# Reading a nanobody–thioredoxin interface, one mutation at a time

The target is a thioredoxin from Bacillota: MREITDKEFYELSKTDSVKLFDFWAPWCGPCKMLAPVLEEVSNELTNIEFYKLNVDENQEAASEYGVMSIPTLLIMKNGEVLAEKSGYLPKEALKEFLSKY

The starting binder is a nanobody (VHH): QVQLQESGGGLVQAGGSLKLSCTASGLTLSTNRMGWFRQIARKKREFVASIGSRFGVTNYLDSVKGRFIISRDDAKNTLYLQMNSLKPEDTAVYYCAALGPGGYFNTEENYEYWGQGTQVTVSS

A model of the two together, with the target as the first chain:
């Protein structure tokens, strides 16, 4: 999964493809548990673009979108938030959550 | 020095509307995520709504979504909360708050600056 900056987040979130943004940090245990799950799913769901954003280094998007905790997954298209999910998910739950996009 | 001052509270009948204002000094709304919290008597203060500093991305407590509208006027350095379809359970002291410069998570602990509160009372 590609790691991006706040600037790249704002550019990518406005495009018309469905995108998943993973808000994470190196100190976050559940984020580290979720990372391999996201990597597997990203290889299986090719209609969704997967990105990750380290909130310790890139704080503007988290603040702007009112992120309350990490990990948080934002699903976006055309500048709009389609869905938000916080916390760890196992692979099948993540695929179910994403099945409607 | 940062000051936040709420106004616009009062007594209103159920189903009615009120608009709260919060005027800021010592900070500009364009630099901080701003929010409204409320304190229902003898309960923990709870998040109501917040608005981002750059694109105005809003978040709402589920029970107020569709009834309350947060907005801001950067020229007047003023935050607003339009409260429609008010219910007796909306009775509370409403606080304006601003996210601190070191906080980025939208949690009460990261809101560093607070107003003194304005009472909203909704009668049946």
């Amino acid at each position: 999964m590609r790691e991006i900056t706040d600037k790249e987040f704002y550019e990518l979130s406005k495009t018309d493809s469905v995108k998943l943004f993973d808000f994470w940090a190196p100190w976050c245990g559940p984020c580290k548990m979720l990372a391999p799950v996201l990597e597997e799913v990203s290889n299986e769901l090719t209609n969704i673009e997967f990105y990750k954003l380290n909130v310790d280094e890139n704080q503007e998007a988290a603040s702007e979108y009112g992120v309350m905790s990490i990990p948080t997954l934002l699903i976006m298209k055309n500048g709009e938030v389609l869905a938000e999910k916080s916390g760890y998910l196992p692979k099948e739950a993540l695929k179910e959550f994403l099945s409607k996009y | 020095q940062v000051q936040l001052q709420e106004s616009g509270g009062g007594l209103v009948q159920a189903g009615g509307s009120l608009k709260l204002s919060c005027t800021a000094s010592g900070l500009t709304l364009s630099t901080n995520r701003m929010g409204w919290f409320r304190q229902i008597a003898r309960k923990k203060r709870e998040f109501v709504a917040s608005i981002g500093s750059r694109f105005g991305v809003t978040n709402y407590l589920d029970s107020v979504k569709g009834r309350f509208i947060i907005s801001r006027d950067d020229a007047k350095n003023t935050l607003y909360l339009q409260m429609n379809s008010l219910k007796p359970e909306d009775t509370a002291v409403y606080y304006c708050a601003a996210l601190g410069p070191g906080g980025y998570f939208n949690t009460e602990e990261n809101y560093e600056y607070w107003g003194q509160g304005t009472q909203v009372t909704v009668s049946s």

Residues are numbered sequentially along each chain, not by an antibody scheme. The site on the target includes helical residues Y10, Q59, E60 and A62 to Y65, strand residue E84, and loop residues W27, V55, D56 and G66 to I70. The binder's CDR2 gathers around target E64, while CDR3 lies along the loops.

All structures and binding outcomes here are computed, not measured in the lab. Each mutant is built from and compared with the reference, the best design so far.

## 1. V to F at position 57

Binder V57, in CDR2, packs against target E64 and Y65, and its backbone hydrogen-bonds to E64. Against the target, the phenylalanine mutant is predicted to perform worse than the reference. No reliable pose emerges, so crowding by the ring is only a guess.

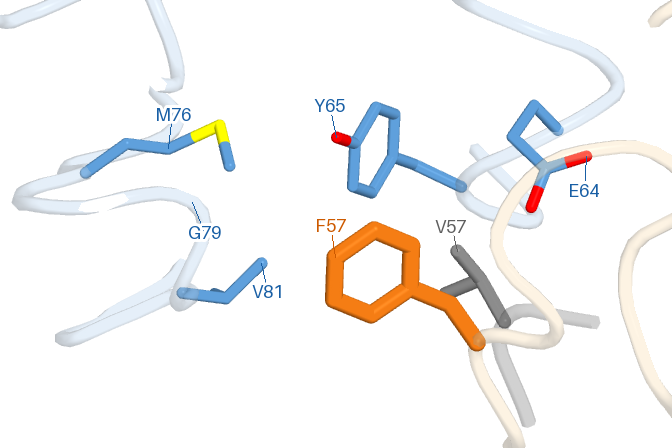
V to F at position 57 near target E64 and Y65, with the old side chain gray, the new one orange and the target blue. Only one of the repeated predictions is pictured each time, with dashes for its possible hydrogen bonds; the text goes by what most predictions agree on, which may be fewer bonds.

## 2. N to R at position 59

Binder N59, also in CDR2, only grazes target Y65 and G66. Predicted affinity improves with arginine, and this mutant becomes the reference.

R59 hydrogen-bonds to the backbone of both residues, packs on G66 and forms a salt bridge with target E84. Its reach and charge probably outweigh two losses elsewhere: the salt bridge from binder R54 to target E60, and the packing of binder F105 on target S69.

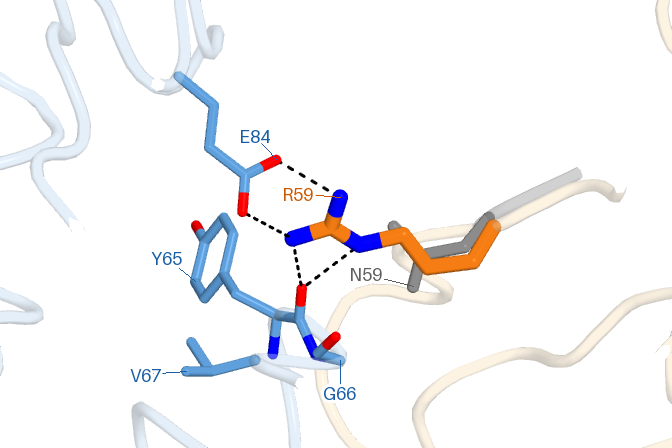
N to R at position 59, with target Y65, G66 and E84.

## 3. Y to A at position 104

In CDR3, binder Y104 packs against target V55 and Q59 and hydrogen-bonds to D56. Following the mutation, the target is expected to be bound less well. Alanine keeps only the Q59 contact, suggesting that the ring and hydroxyl contribute in this reference.

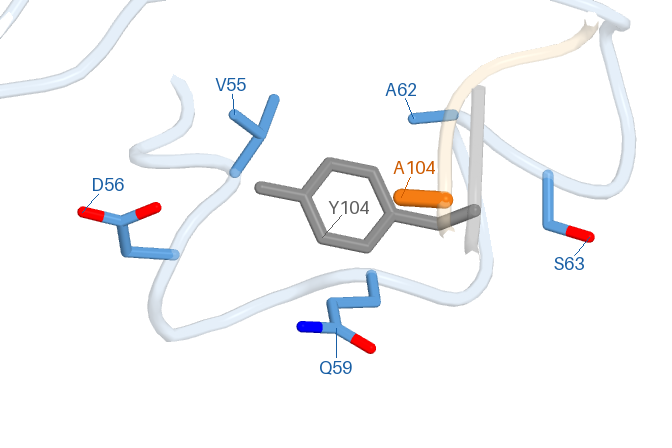
Y to A at position 104, with target V55, D56 and Q59.

## 4. Y to G at position 104

Now the same tyrosine, which touches target V55, D56 and Q59, loses its side chain entirely. The mutant is predicted to perform worse than the reference. Glycine merely brushes target Q59, A62 and S63, and new packing of binder L99 on S63 apparently cannot compensate.

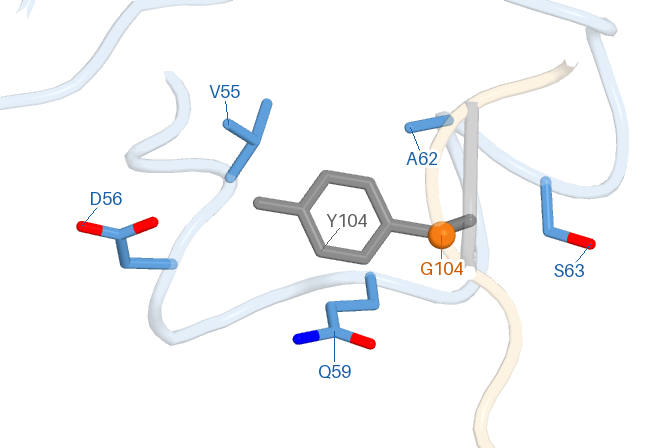
Y to G at position 104, with target V55, D56, Q59, A62 and S63.

## 5. S to Y at position 53

Binder S53, in CDR2, hydrogen-bonds through its backbone to target E64. Computed affinity is about the same with tyrosine, so the reference stays. The backbone bond persists, and the ring seems to fit without adding a contact.

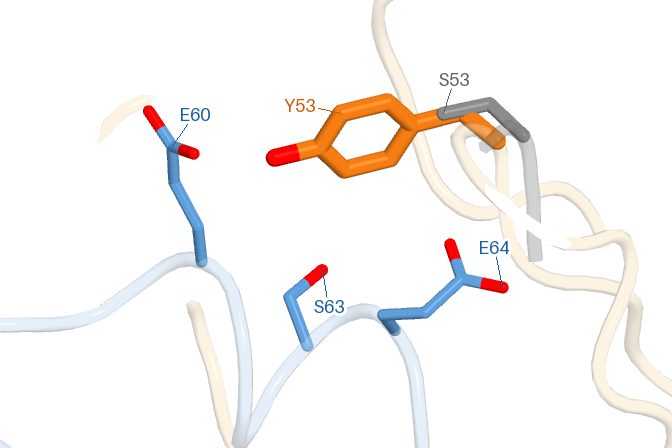
S to Y at position 53, with target E60, S63 and E64.

## 6. S to Q at position 53

We start again from serine and its backbone bond to target E64. With glutamine, the target is expected to be bound better, and we have a new reference.

Q53 keeps that bond, packs on E64, and hydrogen-bonds to target S63 and the backbone of E60. An amide can both donate and accept hydrogen bonds, which likely suits this polar helix surface. Binder R54 also regains its salt bridge to E60, and F105 its contact with target S69.

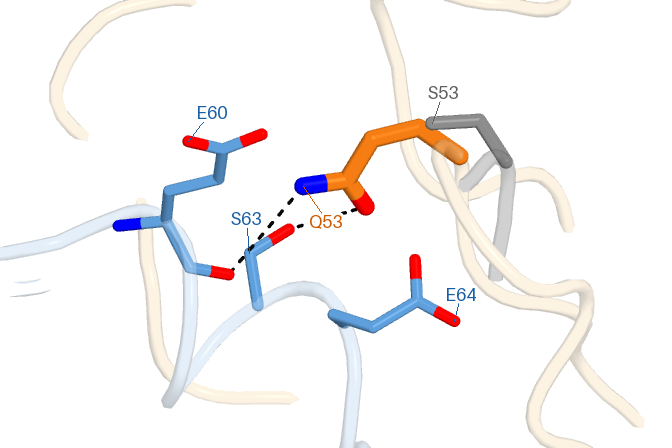
S to Q at position 53, with target E60, S63 and E64.

## 7. R to Y at position 59

Binder R59 links the backbone of target Y65 and G66 with the acidic E84. The tyrosine mutant is predicted to perform far worse than the reference and yields no trustworthy pose. A plausible reason is that a neutral ring replaces neither the salt bridge nor arginine's multiple hydrogen-bond donors.

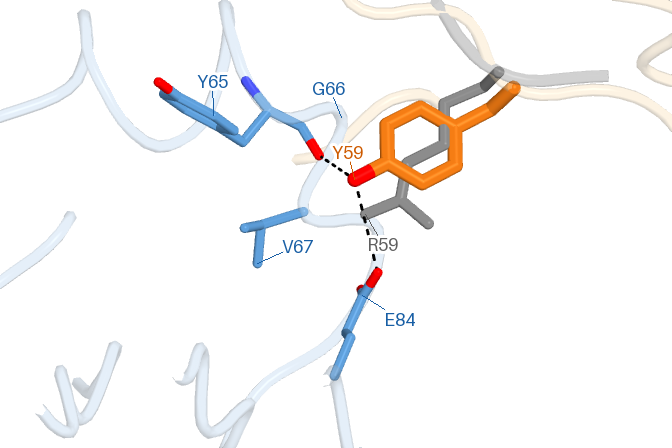
R to Y at position 59, with target Y65, G66 and E84.

## 8. G to K at position 52

Binder G52, in CDR2, makes only glancing contact with target E64. Predicted affinity falls sharply with lysine, and the complex cannot be placed with confidence. Although the charge complements glutamate, there may be no room for the side chain.

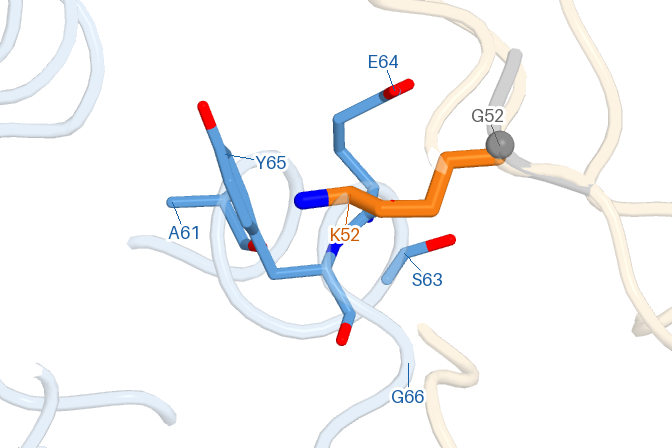
G to K at position 52, laid onto the reference pose near target S63, E64 and Y65.

## 9. F to L at position 55

Binder F55, in CDR2, packs against target Y10 and E64, with a backbone hydrogen bond to E64. Following the mutation, stronger binding is expected, and the mutant becomes the reference.

L55 preserves those contacts and adds target Y65. A smaller, branched hydrophobic group may settle against the two tyrosines better than a flat ring.

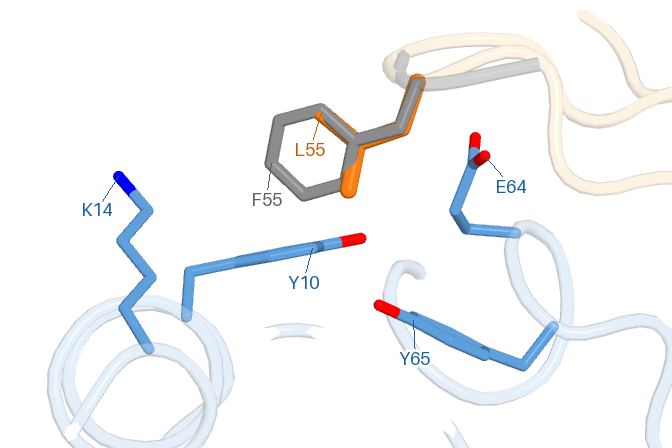
F to L at position 55, with target Y10, E64 and Y65.

## 10. Y to A at position 104

We repeat this mutation in a reference that now carries Q53 and L55, where Y104 still touches target V55, D56 and Q59. The mutant is predicted to perform on par with the reference, which is retained.

Alanine again contacts only Q59, so the contacts do not explain the difference from mutant 3. A mutation's cost can depend on its background.

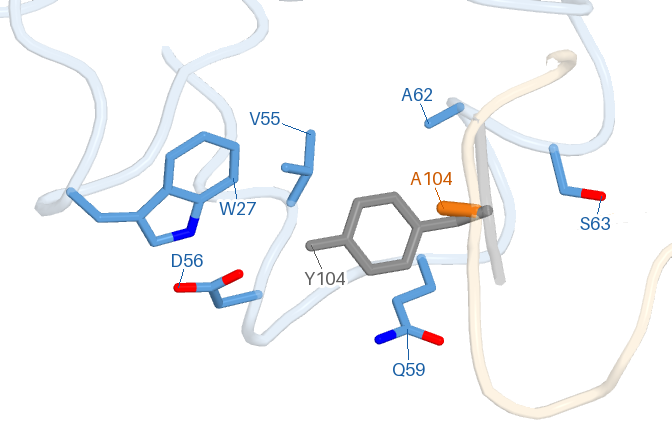
Y to A at position 104, with target V55, D56 and Q59.

## 11. F to V at position 105

In the current reference, binder F105 in CDR3 packs against target W27, V55, V67, M68 and I70. Computed affinity declines with valine. V105 touches only target G66, although binder N106 gains packing on M68. Valine is probably too short to cover this hydrophobic patch.

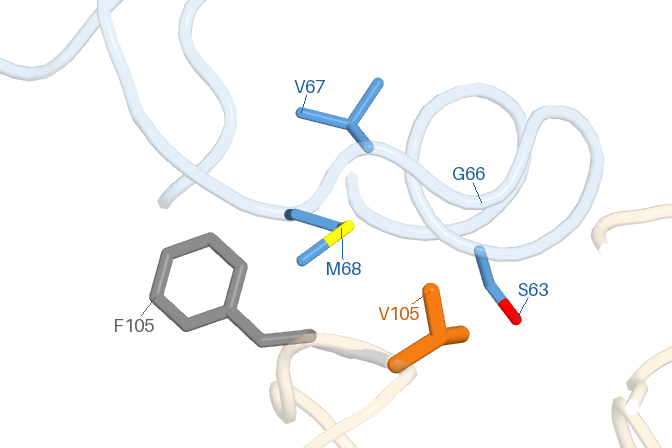
F to V at position 105, with the old binder laid onto the new pose near target G66, V67 and M68.

## 12. Q to K at position 53

Binder Q53 hydrogen-bonds with target E60, S63 and E64, and packs on E64. With lysine, the target is expected to be bound far less well.

K53 forms a salt bridge with E60 and keeps the backbone bond to E64, but loses glutamine's other contacts. Since serine and tyrosine also lack those, the loss hardly explains so large a drop. Positive charge beside binder R54 may itself be unfavorable.

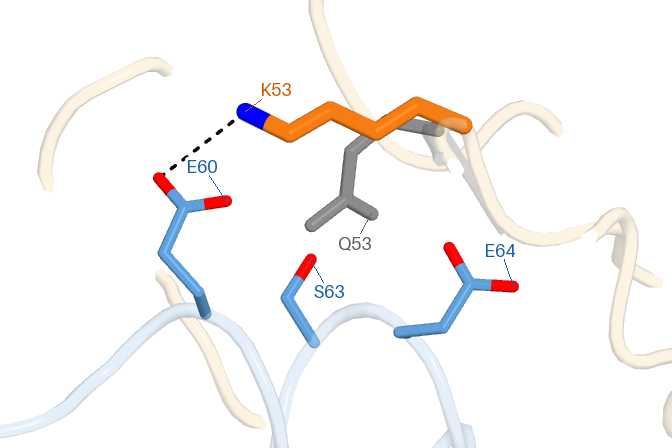
Q to K at position 53, with target E60, S63 and E64.

## 13. G to H at position 52

We return to binder G52, which just skims target E64. The histidine mutant is predicted to perform far worse than the reference, with no dependable pose. Histidine and lysine differ chemically, which points to bulk as the shared problem.

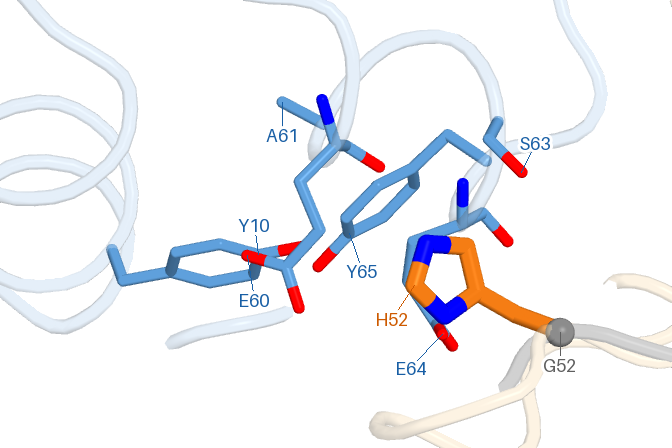
G to H at position 52, laid onto the reference pose near target S63, E64 and Y65.

## 14. G to S at position 56

Binder G56, in CDR2, offers a backbone hydrogen bond to target E64. Predicted affinity is essentially unchanged, and glycine stays in the reference. Serine keeps the bond, which needs no side chain, while binder F105 loses contact with target V55 at no evident cost.

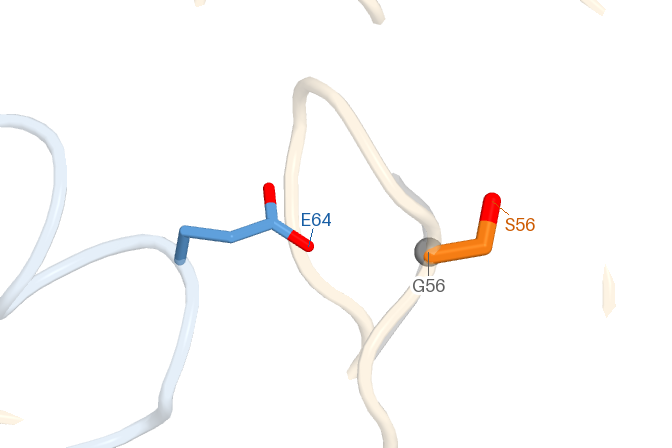
G to S at position 56, with target E64.

## 15. V to L at position 57

Binder V57 rests against target E64 and Y65, its backbone bonded to E64. Following the mutation, weaker binding is expected. Leucine makes the same contacts, so they offer no explanation. Together with the phenylalanine result, this suggests that compact valine fits better than larger hydrophobic groups.

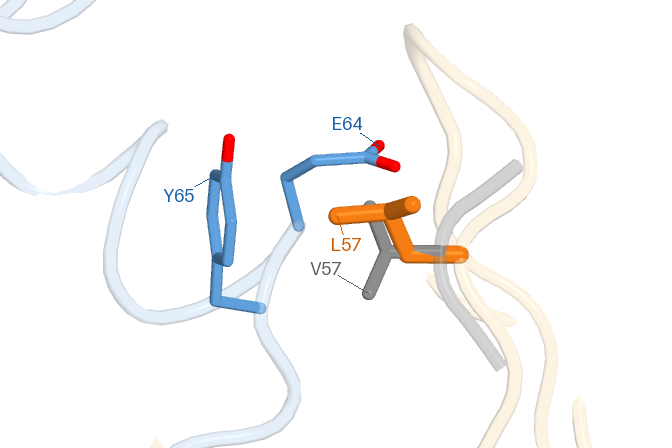
V to L at position 57, with target E64 and Y65.

## 16. G to Y at position 52

Here tyrosine replaces the binder glycine that lightly touches target E64. The mutant is predicted to perform far worse than the reference, and its pose is unresolved. As with lysine and histidine, either tight space or a need for glycine's backbone flexibility could be responsible.

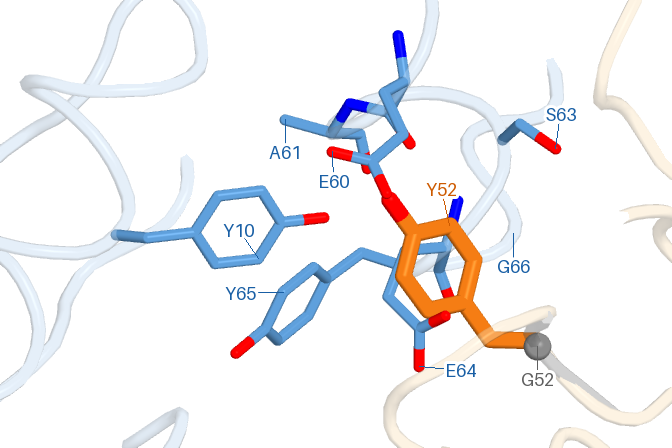
G to Y at position 52, laid onto the reference pose near target S63, E64 and Y65.

## 17. N to F at position 106

Binder N106, in CDR3, packs on target G66 and shares a backbone-to-backbone hydrogen bond with V67. Computed affinity declines with phenylalanine.

The ring packs against target A62, S63, G66 and V67, but the backbone bond disappears, and binder F105 loses target V55, V67 and M68. The new packing seems to come at the expense of the loop's existing fit.

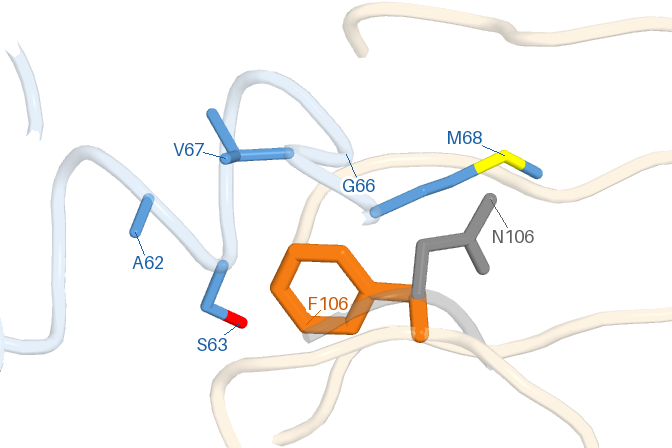
N to F at position 106, with target A62, S63, G66 and V67.

## What this target wants from a binder

The best design is mutant 9, which carries S to Q at position 53, F to L at 55 and N to R at 59. It has a confidently modelled interface and is predicted to bind far better than the starting nanobody.

Its sequence is: QVQLQESGGGLVQAGGSLKLSCTASGLTLSTNRMGWFRQIARKKREFVASIGQRLGVTRYLDSVKGRFIISRDDAKNTLYLQMNSLKPEDTAVYYCAALGPGGYFNTEENYEYWGQGTQVTVSS

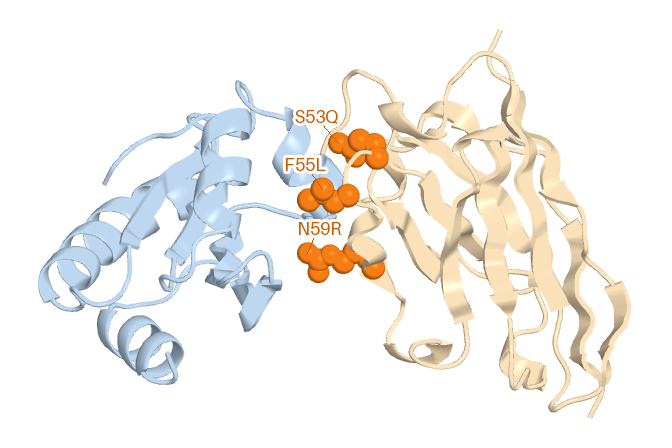
The whole final complex, with the target pale blue, the binder pale orange and the side chains that differ from the start as orange spheres.

The predictions favor a CDR2 that holds target E64 through backbone hydrogen bonds from positions 53 to 57, supported by binder R33 in CDR1. Around that anchor, they favor glutamine at 53 for the polar helix surface, leucine at 55 against target Y10 and Y65, compact valine at 57, and arginine at 59 to reach target E84. Position 56 accepts glycine or serine.

In CDR3, they favor phenylalanine at 105 on the hydrophobic patch and asparagine at 106, with its backbone paired to target V67. Tyrosine at 104 is retained, though it appears less important in the later reference.

They argue against bulky replacements for glycine at 52, lysine at 53, larger hydrophobic groups at 57, tyrosine at 59, shrinking 105 to valine, and phenylalanine at 106.